User: The target is a stress responsive protein from Bacillota, possibly just one domain: MIRHVVCFRFKESEKSALGAAKELLLSMDGKVPSAKKIAVHLDELKSARSFDLMLEVWLEDFAALEEYQRDAYHAGTVKPFMHEKGETSVSMDFTE

The starting antibody Fv is: VH: EVQLVESGGGVVQPGGSLRLSCVASGFTFRNEIINWVRQAPGKGLEWVAFVLFFVNLIYYAESVRGRFTISRDDSKNTVFLQMDSLRPEDTAIYYCAKIDFHYRKRFSSALLLHWGQGTLVTVSS VL: QSALTQPASVSGSPGQSITISCTGTSSDIGYGYINSWYRQHPGEAPKAIIFDDKKRPSGISNRFSGSKFGNTASLTISGLQAEDEADYYCAAYAFKPSQLFGGGTKVTVL

The two are predicted to dock like this:
């Protein structure tokens, strides 16, 4: 099992959309078959180095990560929303 | 059975307005992705709008942004396309279509499987 | 949509096989996801004939097949018949908008 972790920082003008982003990311559960589990958390500290939102996706292996990346719901609906609202993102991928 | 029926097309002068309706049966709009697609006479398919209501995610083609607005009436299971400031180039058959997802073990793919019959909008003087 | 390029027309004789190409010029999303084809007869709504690169919806003849290589998707119609005379559109998910259509290919059966 691997974990795909992404932290997003939203554009200042788009921070009101963080709630909708959380709901959209959570909606991938059951709509993106490669994603075995999804967790989404909004940052509460809001420090200078804080990101706004953290996504965690549990995937069977790195081949499943490739399928996740090109999945129709993720690539066609979720990713465009996150790209439109996001200023920057960072990621980690690791085996448990 | 999933069905979509468009209505509200007609003839209008440039600068006028029309409201198109898309009535659904066999599903509800909240968690489904609906597209409006248009086709000018003798031309190809042009995507107009995308909506996913449960997160209020609505995209418009640049050619209609600011002039077209999507809304809904949940009690009638209906999506509306309000078209304002209409131009001759908006003349087309307008289709309402639903995205369907087909699932593999670790992958989903999408297609517009369910289309309405279309409604004709003519913008001319 | 200029990001998906199709030939304007393709013709063939009854019984032949023809192939319609669709080439993406797009981002990773659009390029990697040219995965569906639609057929439209005159006066009718479009009908999905290929999805997931090569799968057919129920009721679509096995004479229609899809393939993909690099940033090019192809629709092949084998055993060409008069009823195959129609317009054909490829489609993909794109970064924006979420659905992108090719310009369409008119198939003429000679």
């Amino acid at each position: 099992m691997i974990r795909h972790v992404v932290c997003f920082r939203f554009k200042e003008s788009e921070k009101s959309a963080l709630g909708a982003a959380k709901e959209l990311l959570l909606s991938m559960d059951g709509k993106v078959p490669s994603a075995k589990k999804i967790a989404v958390h909004l940052d509460e500290l809001k420090s200078a180095r804080s990101f706004d939102l953290m996504l965690e996706v549990w995937l069977e292996d790195f081949a499943a990560l490739e399928e996740y990346q090109r999945d129709a719901y993720h690539a066609g609906t979720v990713k465009p929303f996150m790209h439109e609202k996001g200023e920057t993102s960072v990621s980690m991928d690791f085996t448990e | 059975e999933v069905q979509l029926v468009e209505s509200g097309g007609g003839v209008v002068q440039p600068g006028g307005s029309l409201r198109l309706s898309c009535v659904a049966s066999g599903f509800t709009f909240r968690n489904e992705i609906i597209n409006w697609v248009r086709q000018a006479p003798g031309k190809g398919l042009e995507w107009v709008a995308f909506v996913l209501f449960f997160v209020n995610l609505i995209y418009y083609a640049e050619s209609v942004r600011g002039r077209f607005t999507i809304s809904r009436d949940d009690s009638k299971n209906t999506v509306f396309l309000q078209m304002d400031s209409l131009r001759p180039e908006d003349t087309a058959i307008y289709y309402c279509a639903k995205i369907d997802f087909h699932y593999r073990k670790r992958f989903s793919s999408a297609l517009l499987l369910h289309w309405g019959q279309g409604t004709l909008v003519t913008v001319s003087s | 949509q200029s990001a998906l390029t199709q030939p304007a027309s393709v013709s063939g004789s009854p019984g032949q096989s023809i192939t319609i190409s669709c080439t993406g010029t797009s981002s990773d999303i659009g390029y990697g996801y040219i995965n569906s084809w639609y057929r439209q007869h005159p006066g009718e709504a479009p009908k999905a004939i290929i999805f997931d690169d090569k799968k057919r919806p129920s009721g679509i003849s096995n004479r229609f097949s899809g393939s993909k290589f690099g940033n090019t998707a192809s629709l092949t119609i084998s055993g060409l018949q008069a009823e195959d005379e129609a317009d054909y559109y490829c489609a993909a998910y794109a970064f924006k908008p979420s659905q992108l259509f090719g310009g369409g290919t008119k198939v003429t059966v000679l």

Where do they meet?

Expert: On a mostly helical surface. Numbering runs sequentially along each chain; antibody residues are marked heavy or light, and the rest are the target's. Heavy CDR2 covers Glu23, Leu24, Thr77 and Phe81. Heavy CDR3 reaches Pro33, Asp71, Ala72 and an acidic patch of Glu60, Asp61 and Glu67. Light CDR3 lies along the stretch from Ala72 to Glu84. All structures and outcomes here come from computation, not from an assay.

User: The starting design is our baseline. What do isoleucine in place of both heavy Leu57 and heavy Tyr103, and lysine in place of heavy Arg106, do to binding?

Expert: Predicted binding suffers. The isoleucines keep the old contacts, with heavy Ile57 adding Leu24. Heavy Lys106 gains backbone hydrogen bonds to Ser34 but loses the salt bridges to Glu60, Asp61 and Glu67. Arginine's broad charged tip probably spans that patch better.

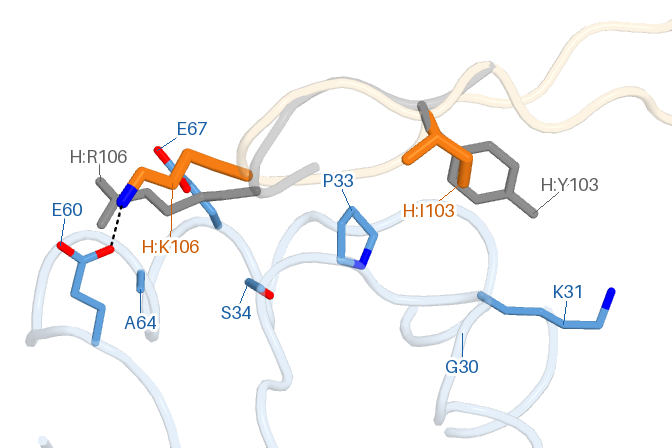
Heavy Arg106 to lysine and Tyr103 to isoleucine near Lys31, Pro33, Glu60 and Glu67, with old side chains gray, new ones orange and target residues blue. Throughout, dashed lines are the polar contacts of just the one model drawn; the text goes by what most predictions agree on, which may be fewer bonds.

User: Up, down or flat with tryptophan in place of heavy Phe54 and asparagine in place of heavy Ser108?

Expert: Far down, by prediction. In the baseline, heavy Phe54 rests against Glu23 and Ser27, while heavy Ser108 hydrogen-bonds to Asp71 and Ala72. Both replacements are larger and might crowd the site, but this mutant has no reliable pose to check.

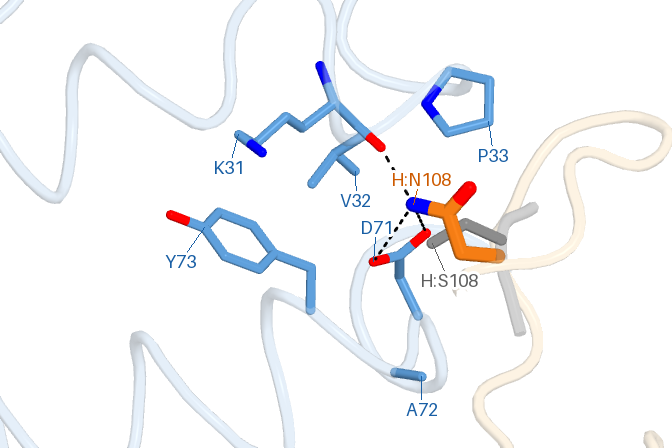
Heavy Ser108 to asparagine, beside Pro33, Asp71 and Ala72.

User: Is a mutant with alanine in place of heavy Val55 and lysine in place of heavy Ser109 better, worse or the same?

Expert: Worse, as modelled. The shorter alanine keeps Leu24 but loses Glu23, and the lysine only grazes Ala72, as the serine does. Heavy Phe50 also leaves Thr77, and heavy Tyr59 loses its bond to the Phe81 backbone, suggesting a looser CDR2.

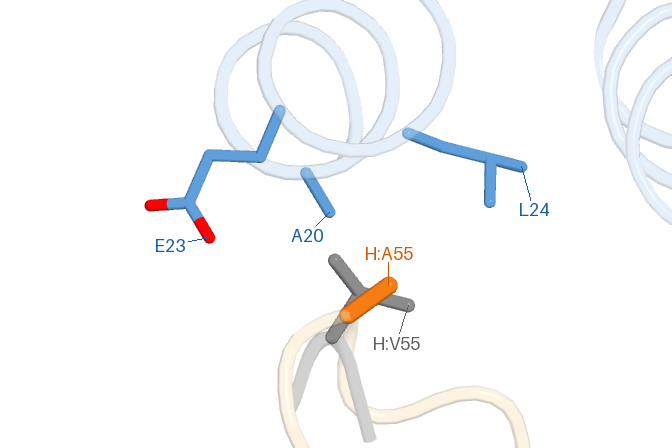
Heavy Val55 to alanine, near Ala20, Glu23 and Leu24.

User: Would tryptophan in place of heavy Phe101 and leucine in place of light Tyr93 leave binding unaffected?

Expert: No, it is expected to drop. Tryptophan keeps the contacts with Ala72 and Tyr73, but leucine gives up the tyrosine's hold on Ala72 and Gly76, and light Phe95 loses His83. Such small target residues may be easier to cover with a flat ring.

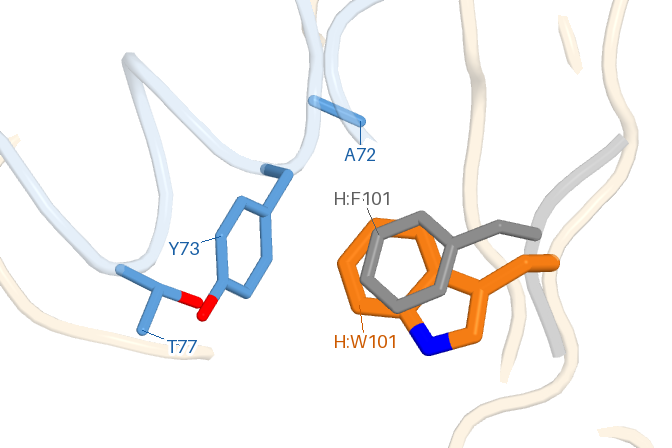
Heavy Phe101 to tryptophan, beside Ala72 and Tyr73.

User: How would you classify tyrosine in place of heavy Ile33, aspartate in place of heavy Tyr59 and valine in place of light Ile29?

Expert: Strongly affinity-reducing, in the prediction. No dependable pose emerges, so explanations are guesses. Tyrosine may crowd heavy Ile33's spot against Tyr73 and Thr77, and aspartate puts negative charge where heavy Tyr59 bonds to Glu84. Light Ile29 has no lasting contact to lose.

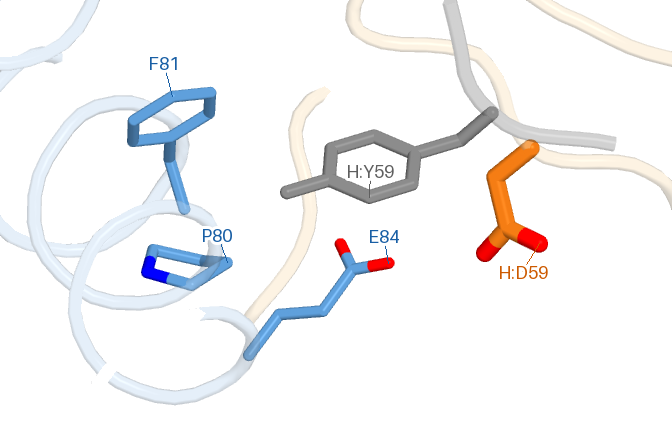
Heavy Tyr59 to aspartate, near Pro80, Phe81 and Glu84.

User: Would methionine in place of heavy Leu57 and arginine in place of heavy Tyr59 make the binder better?

Expert: Probably, yes, by prediction. Leucine meets only Phe81, whereas the flexible methionine reaches Thr77, Pro80 and Phe81. Heavy Phe54 gains Leu24, and heavy Val55 trades Glu23 for Ala20. Arginine loses the tyrosine's hydrogen bonds and just brushes Pro80, so wider nonpolar contact is the likelier cause, though neither swap is isolated. This becomes the baseline.

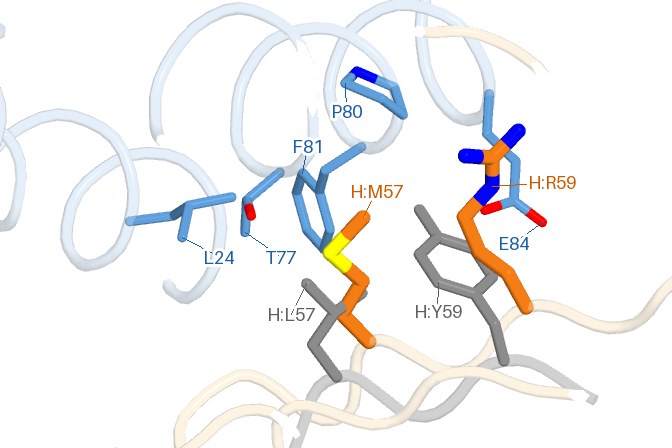
Heavy Leu57 to methionine and Tyr59 to arginine, near Thr77, Pro80, Phe81 and Glu84.

User: What is the effect of glycine in place of heavy Ile33, methionine in place of heavy Arg59 and leucine in place of heavy Phe101?

Expert: Very unfavourable for predicted binding. The pose is too uncertain to read. In the baseline, heavy Ile33 covers Thr77 and heavy Phe101 covers Ala72 and Tyr73, so shrinking both could hollow out the centre. Heavy Arg59 has little contact to give up.

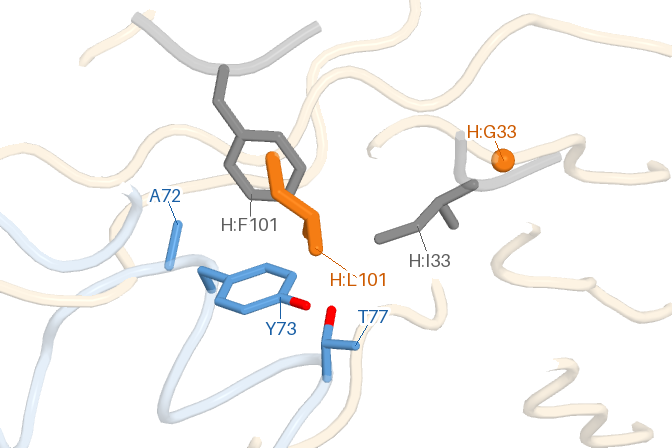
Heavy Phe101 to leucine and Ile33 to glycine, laid onto the baseline's pose beside Ala72, Tyr73 and Thr77.

User: Which way does binding go with tyrosine in place of both heavy Arg59 and heavy Phe107, and arginine in place of light Lys96?

Expert: Up, as computed. The restored heavy Tyr59 lies against Glu84 and hydrogen-bonds to it. Heavy Tyr107 meets Glu67 instead of the phenylalanine's Arg70 and Asp71. Light Arg96 skims Gly76 and Pro80, where the lysine makes no lasting contact. The credit cannot be divided, and all three swaps join heavy Met57 in the baseline.

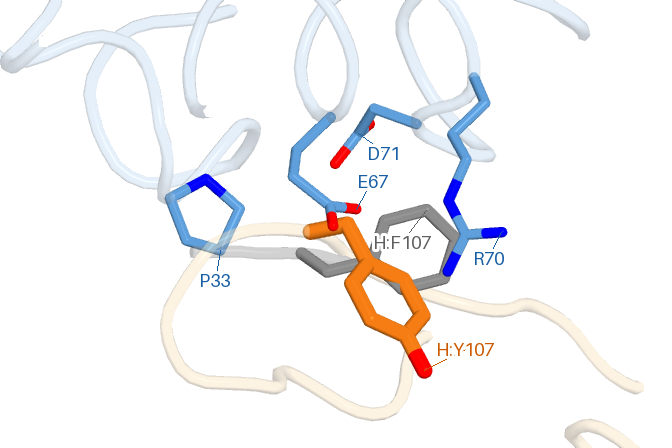
Heavy Phe107 to tyrosine, among Glu67, Arg70 and Asp71.

User: How does the baseline compare with a mutant carrying proline in place of light Tyr93, glycine in place of light Phe95 and glutamate in place of light Pro97?

Expert: The mutant is predicted to be worse. Light Pro93 touches Ala75 and Gly76 but loses Ala72. Glycine retains little of the ring's contact with Lys79 and His83, and glutamate little of the proline's with Pro80. Heavy Tyr59 also loses its Glu84 bond. Stripping these rings probably leaves the helix poorly covered.

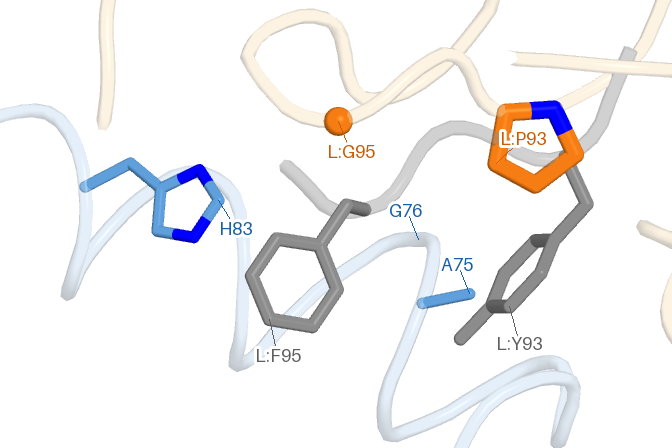
Light Tyr93 to proline and Phe95 to glycine near Ala75, Gly76 and His83, with the old binder laid onto the new pose.

User: Is binding unchanged by lysine in place of heavy Tyr107 and tryptophan in place of light Tyr31?

Expert: No, the prediction falls. Lysine leaves Glu67 for Asp71 without forming a salt bridge, and tryptophan adds a contact with Gln69. These contacts do not clearly explain the drop.

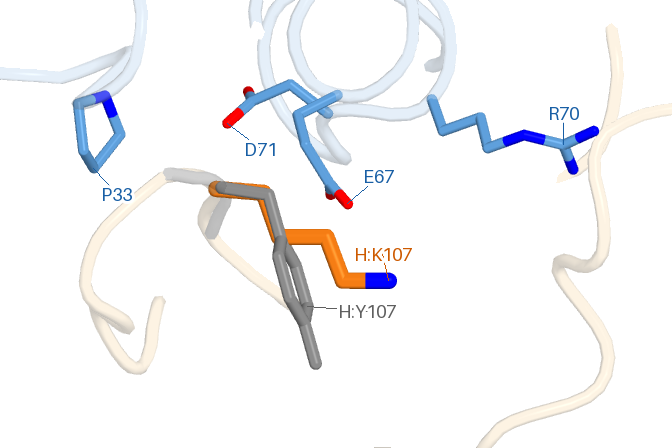
Heavy Tyr107 to lysine, near Glu67 and Asp71.

User: Enhancing, reducing or neutral: phenylalanine in place of both heavy Leu52 and light Tyr33, and lysine in place of heavy Ser108?

Expert: Sharply reducing for modelled affinity. Heavy Phe52 makes fuller contact with Tyr73 and Thr77, and neither residue at light position 33 holds the target in these poses. Heavy Lys108, however, loses every hydrogen bond the serine makes to Asp71 and Ala72. Fit may matter more there than opposite charge.

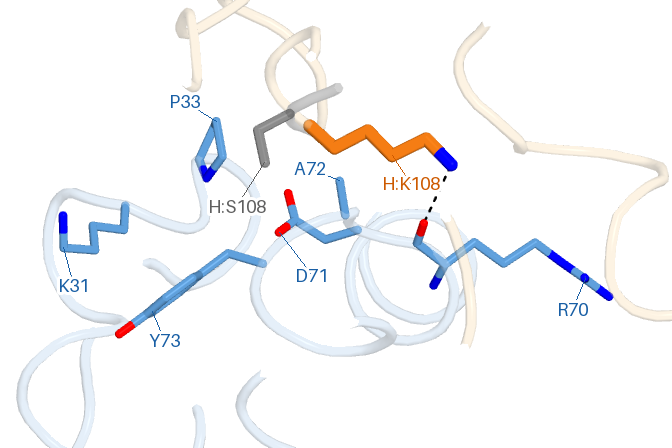
Heavy Ser108 to lysine, beside Pro33, Asp71 and Ala72.

User: Would tyrosine in place of heavy Phe50, phenylalanine in place of heavy Tyr59 and aspartate in place of heavy Ser108 help?

Expert: Probably not; the prediction looks far worse. Heavy Tyr50 gains a hydrogen bond to Thr77, but heavy Phe59, lacking the hydroxyl, loses Glu84. Heavy Asp108 loses its hold altogether, plausibly repelled by Asp71, and neighbouring CDR3 contacts rearrange.

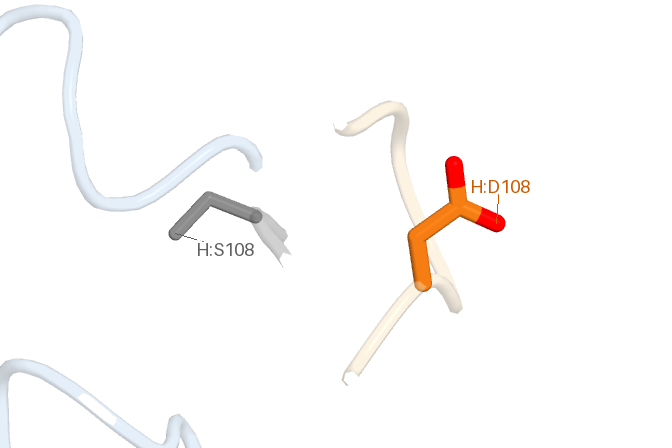
Heavy Ser108 to aspartate, with the old binder laid onto the new pose and no target residue close enough to draw.

User: What follows from tyrosine in place of heavy Phe54, phenylalanine in place of heavy Tyr107 and serine in place of light Tyr31?

Expert: Computed binding weakens. Heavy Tyr54 keeps Glu23 but loses Leu24 and Ser27, perhaps because its hydroxyl fits poorly. Heavy Phe107 returns from Glu67 to Arg70 and Asp71, while light Ser31 merely grazes Arg70.

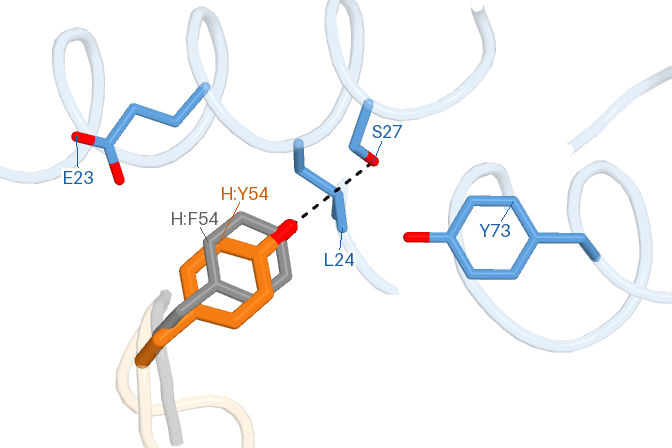
Heavy Phe54 to tyrosine, beside Glu23, Leu24 and Ser27.

User: Up, down or flat for histidine in place of heavy Leu52 and serine in place of light Ala94?

Expert: Steeply down, in the prediction, with no trustworthy pose. Heavy Leu52 only skims Leu24, Tyr73 and Thr77, and light Ala94 makes no stable contact. A ring may be awkward at heavy position 52, but the contacts leave the cause open.

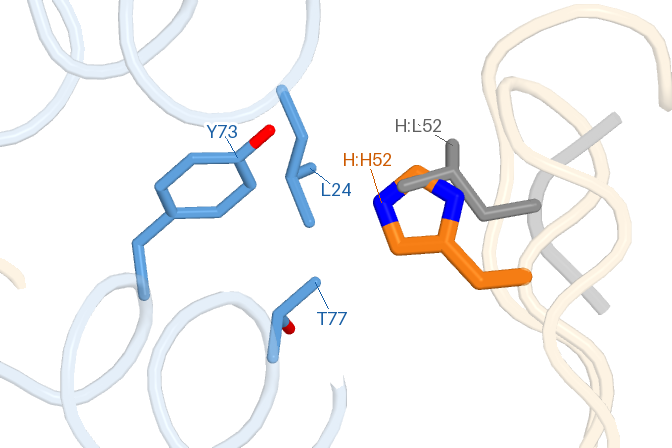
Heavy Leu52 to histidine, near Leu24, Tyr73 and Thr77.

User: Better, worse or the same with leucine in place of heavy Tyr59 and phenylalanine in place of heavy Tyr103?

Expert: Much worse, as modelled. Leucine loses Glu84 and just brushes Pro80, while phenylalanine keeps Lys31 but loses Pro33. Either could matter, although the earlier mutant with heavy Arg59 improves without a Glu84 bond.

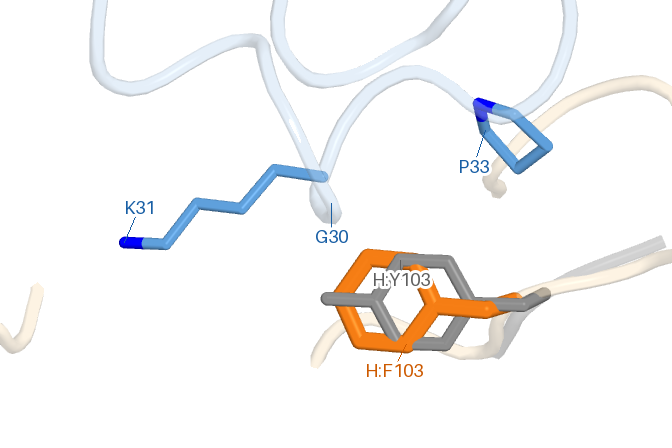
Heavy Tyr103 to phenylalanine, beside Lys31 and Pro33.

User: Would binding stay level with valine in place of heavy Phe54, arginine in place of heavy Ser109 and threonine in place of light Tyr33?

Expert: No, a large drop is predicted. Valine loses Leu24 and Ser27 and hardly reaches Glu23. Arginine brings positive charge close to Arg70, a likely repulsion. Light Thr33, like the baseline's tyrosine, makes no lasting contact.

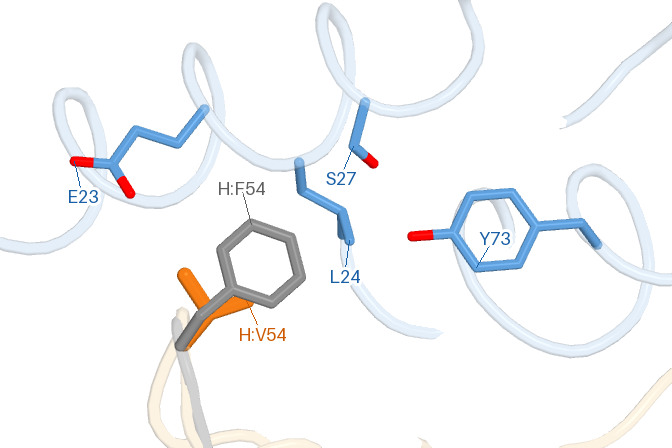
Heavy Phe54 to valine, near Glu23, Leu24 and Ser27.

User: How do you classify leucine in place of heavy Met57, valine in place of heavy Tyr107 and histidine in place of heavy Ser108?

Expert: Strongly affinity-reducing, by computation. Leucine keeps Thr77 and Phe81, but valine only grazes Glu67, and histidine forfeits the serine's hydrogen bonds to Asp71 and Ala72. Heavy Tyr59 also loses Glu84. The CDR3 swaps look the likelier cause.

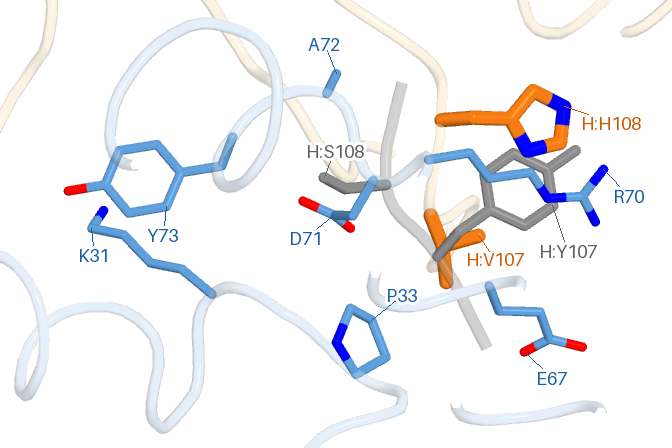
Heavy Ser108 to histidine and Tyr107 to valine, near Glu67, Asp71 and Ala72.

User: Which design is best overall?

Expert: The baseline with heavy Met57, heavy Tyr107 and light Arg96. It is predicted to bind far better than the start, with moderate confidence in the interface. Its sequence is: VH: EVQLVESGGGVVQPGGSLRLSCVASGFTFRNEIINWVRQAPGKGLEWVAFVLFFVNMIYYAESVRGRFTISRDDSKNTVFLQMDSLRPEDTAIYYCAKIDFHYRKRYSSALLLHWGQGTLVTVSS VL: QSALTQPASVSGSPGQSITISCTGTSSDIGYGYINSWYRQHPGEAPKAIIFDDKKRPSGISNRFSGSKFGNTASLTISGLQAEDEADYYCAAYAFRPSQLFGGGTKVTVL

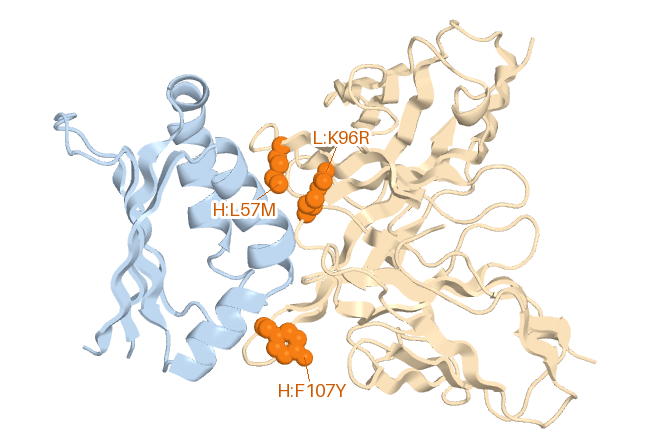
The final complex, with the target pale blue, the binder pale orange and side chains that differ from the start as orange spheres.

User: What does this target want from a binder?

Expert: Every mutant combines swaps, so single positions are judged by inference. In heavy CDR3, the predictions favor small Ser108 bonding to Asp71 and Ala72, Arg106 bridging Glu60 and Asp61, and rings at 101, 103 and 107 against Tyr73, Pro33 and Glu67 respectively.

They also favor nonpolar heavy Ile33, Phe50, Phe54, Val55 and Met57 across the surface around Leu24, Thr77 and Phe81, with heavy Tyr59 offering a hydroxyl to Glu84. Light Tyr93, Phe95 and Pro97 supply rings along Ala72 to His83.

They disfavor anything larger or charged at heavy 108, rings at heavy 52, positive charge at heavy 109 near Arg70, and trimming the aromatic side chains that cover the target's helices.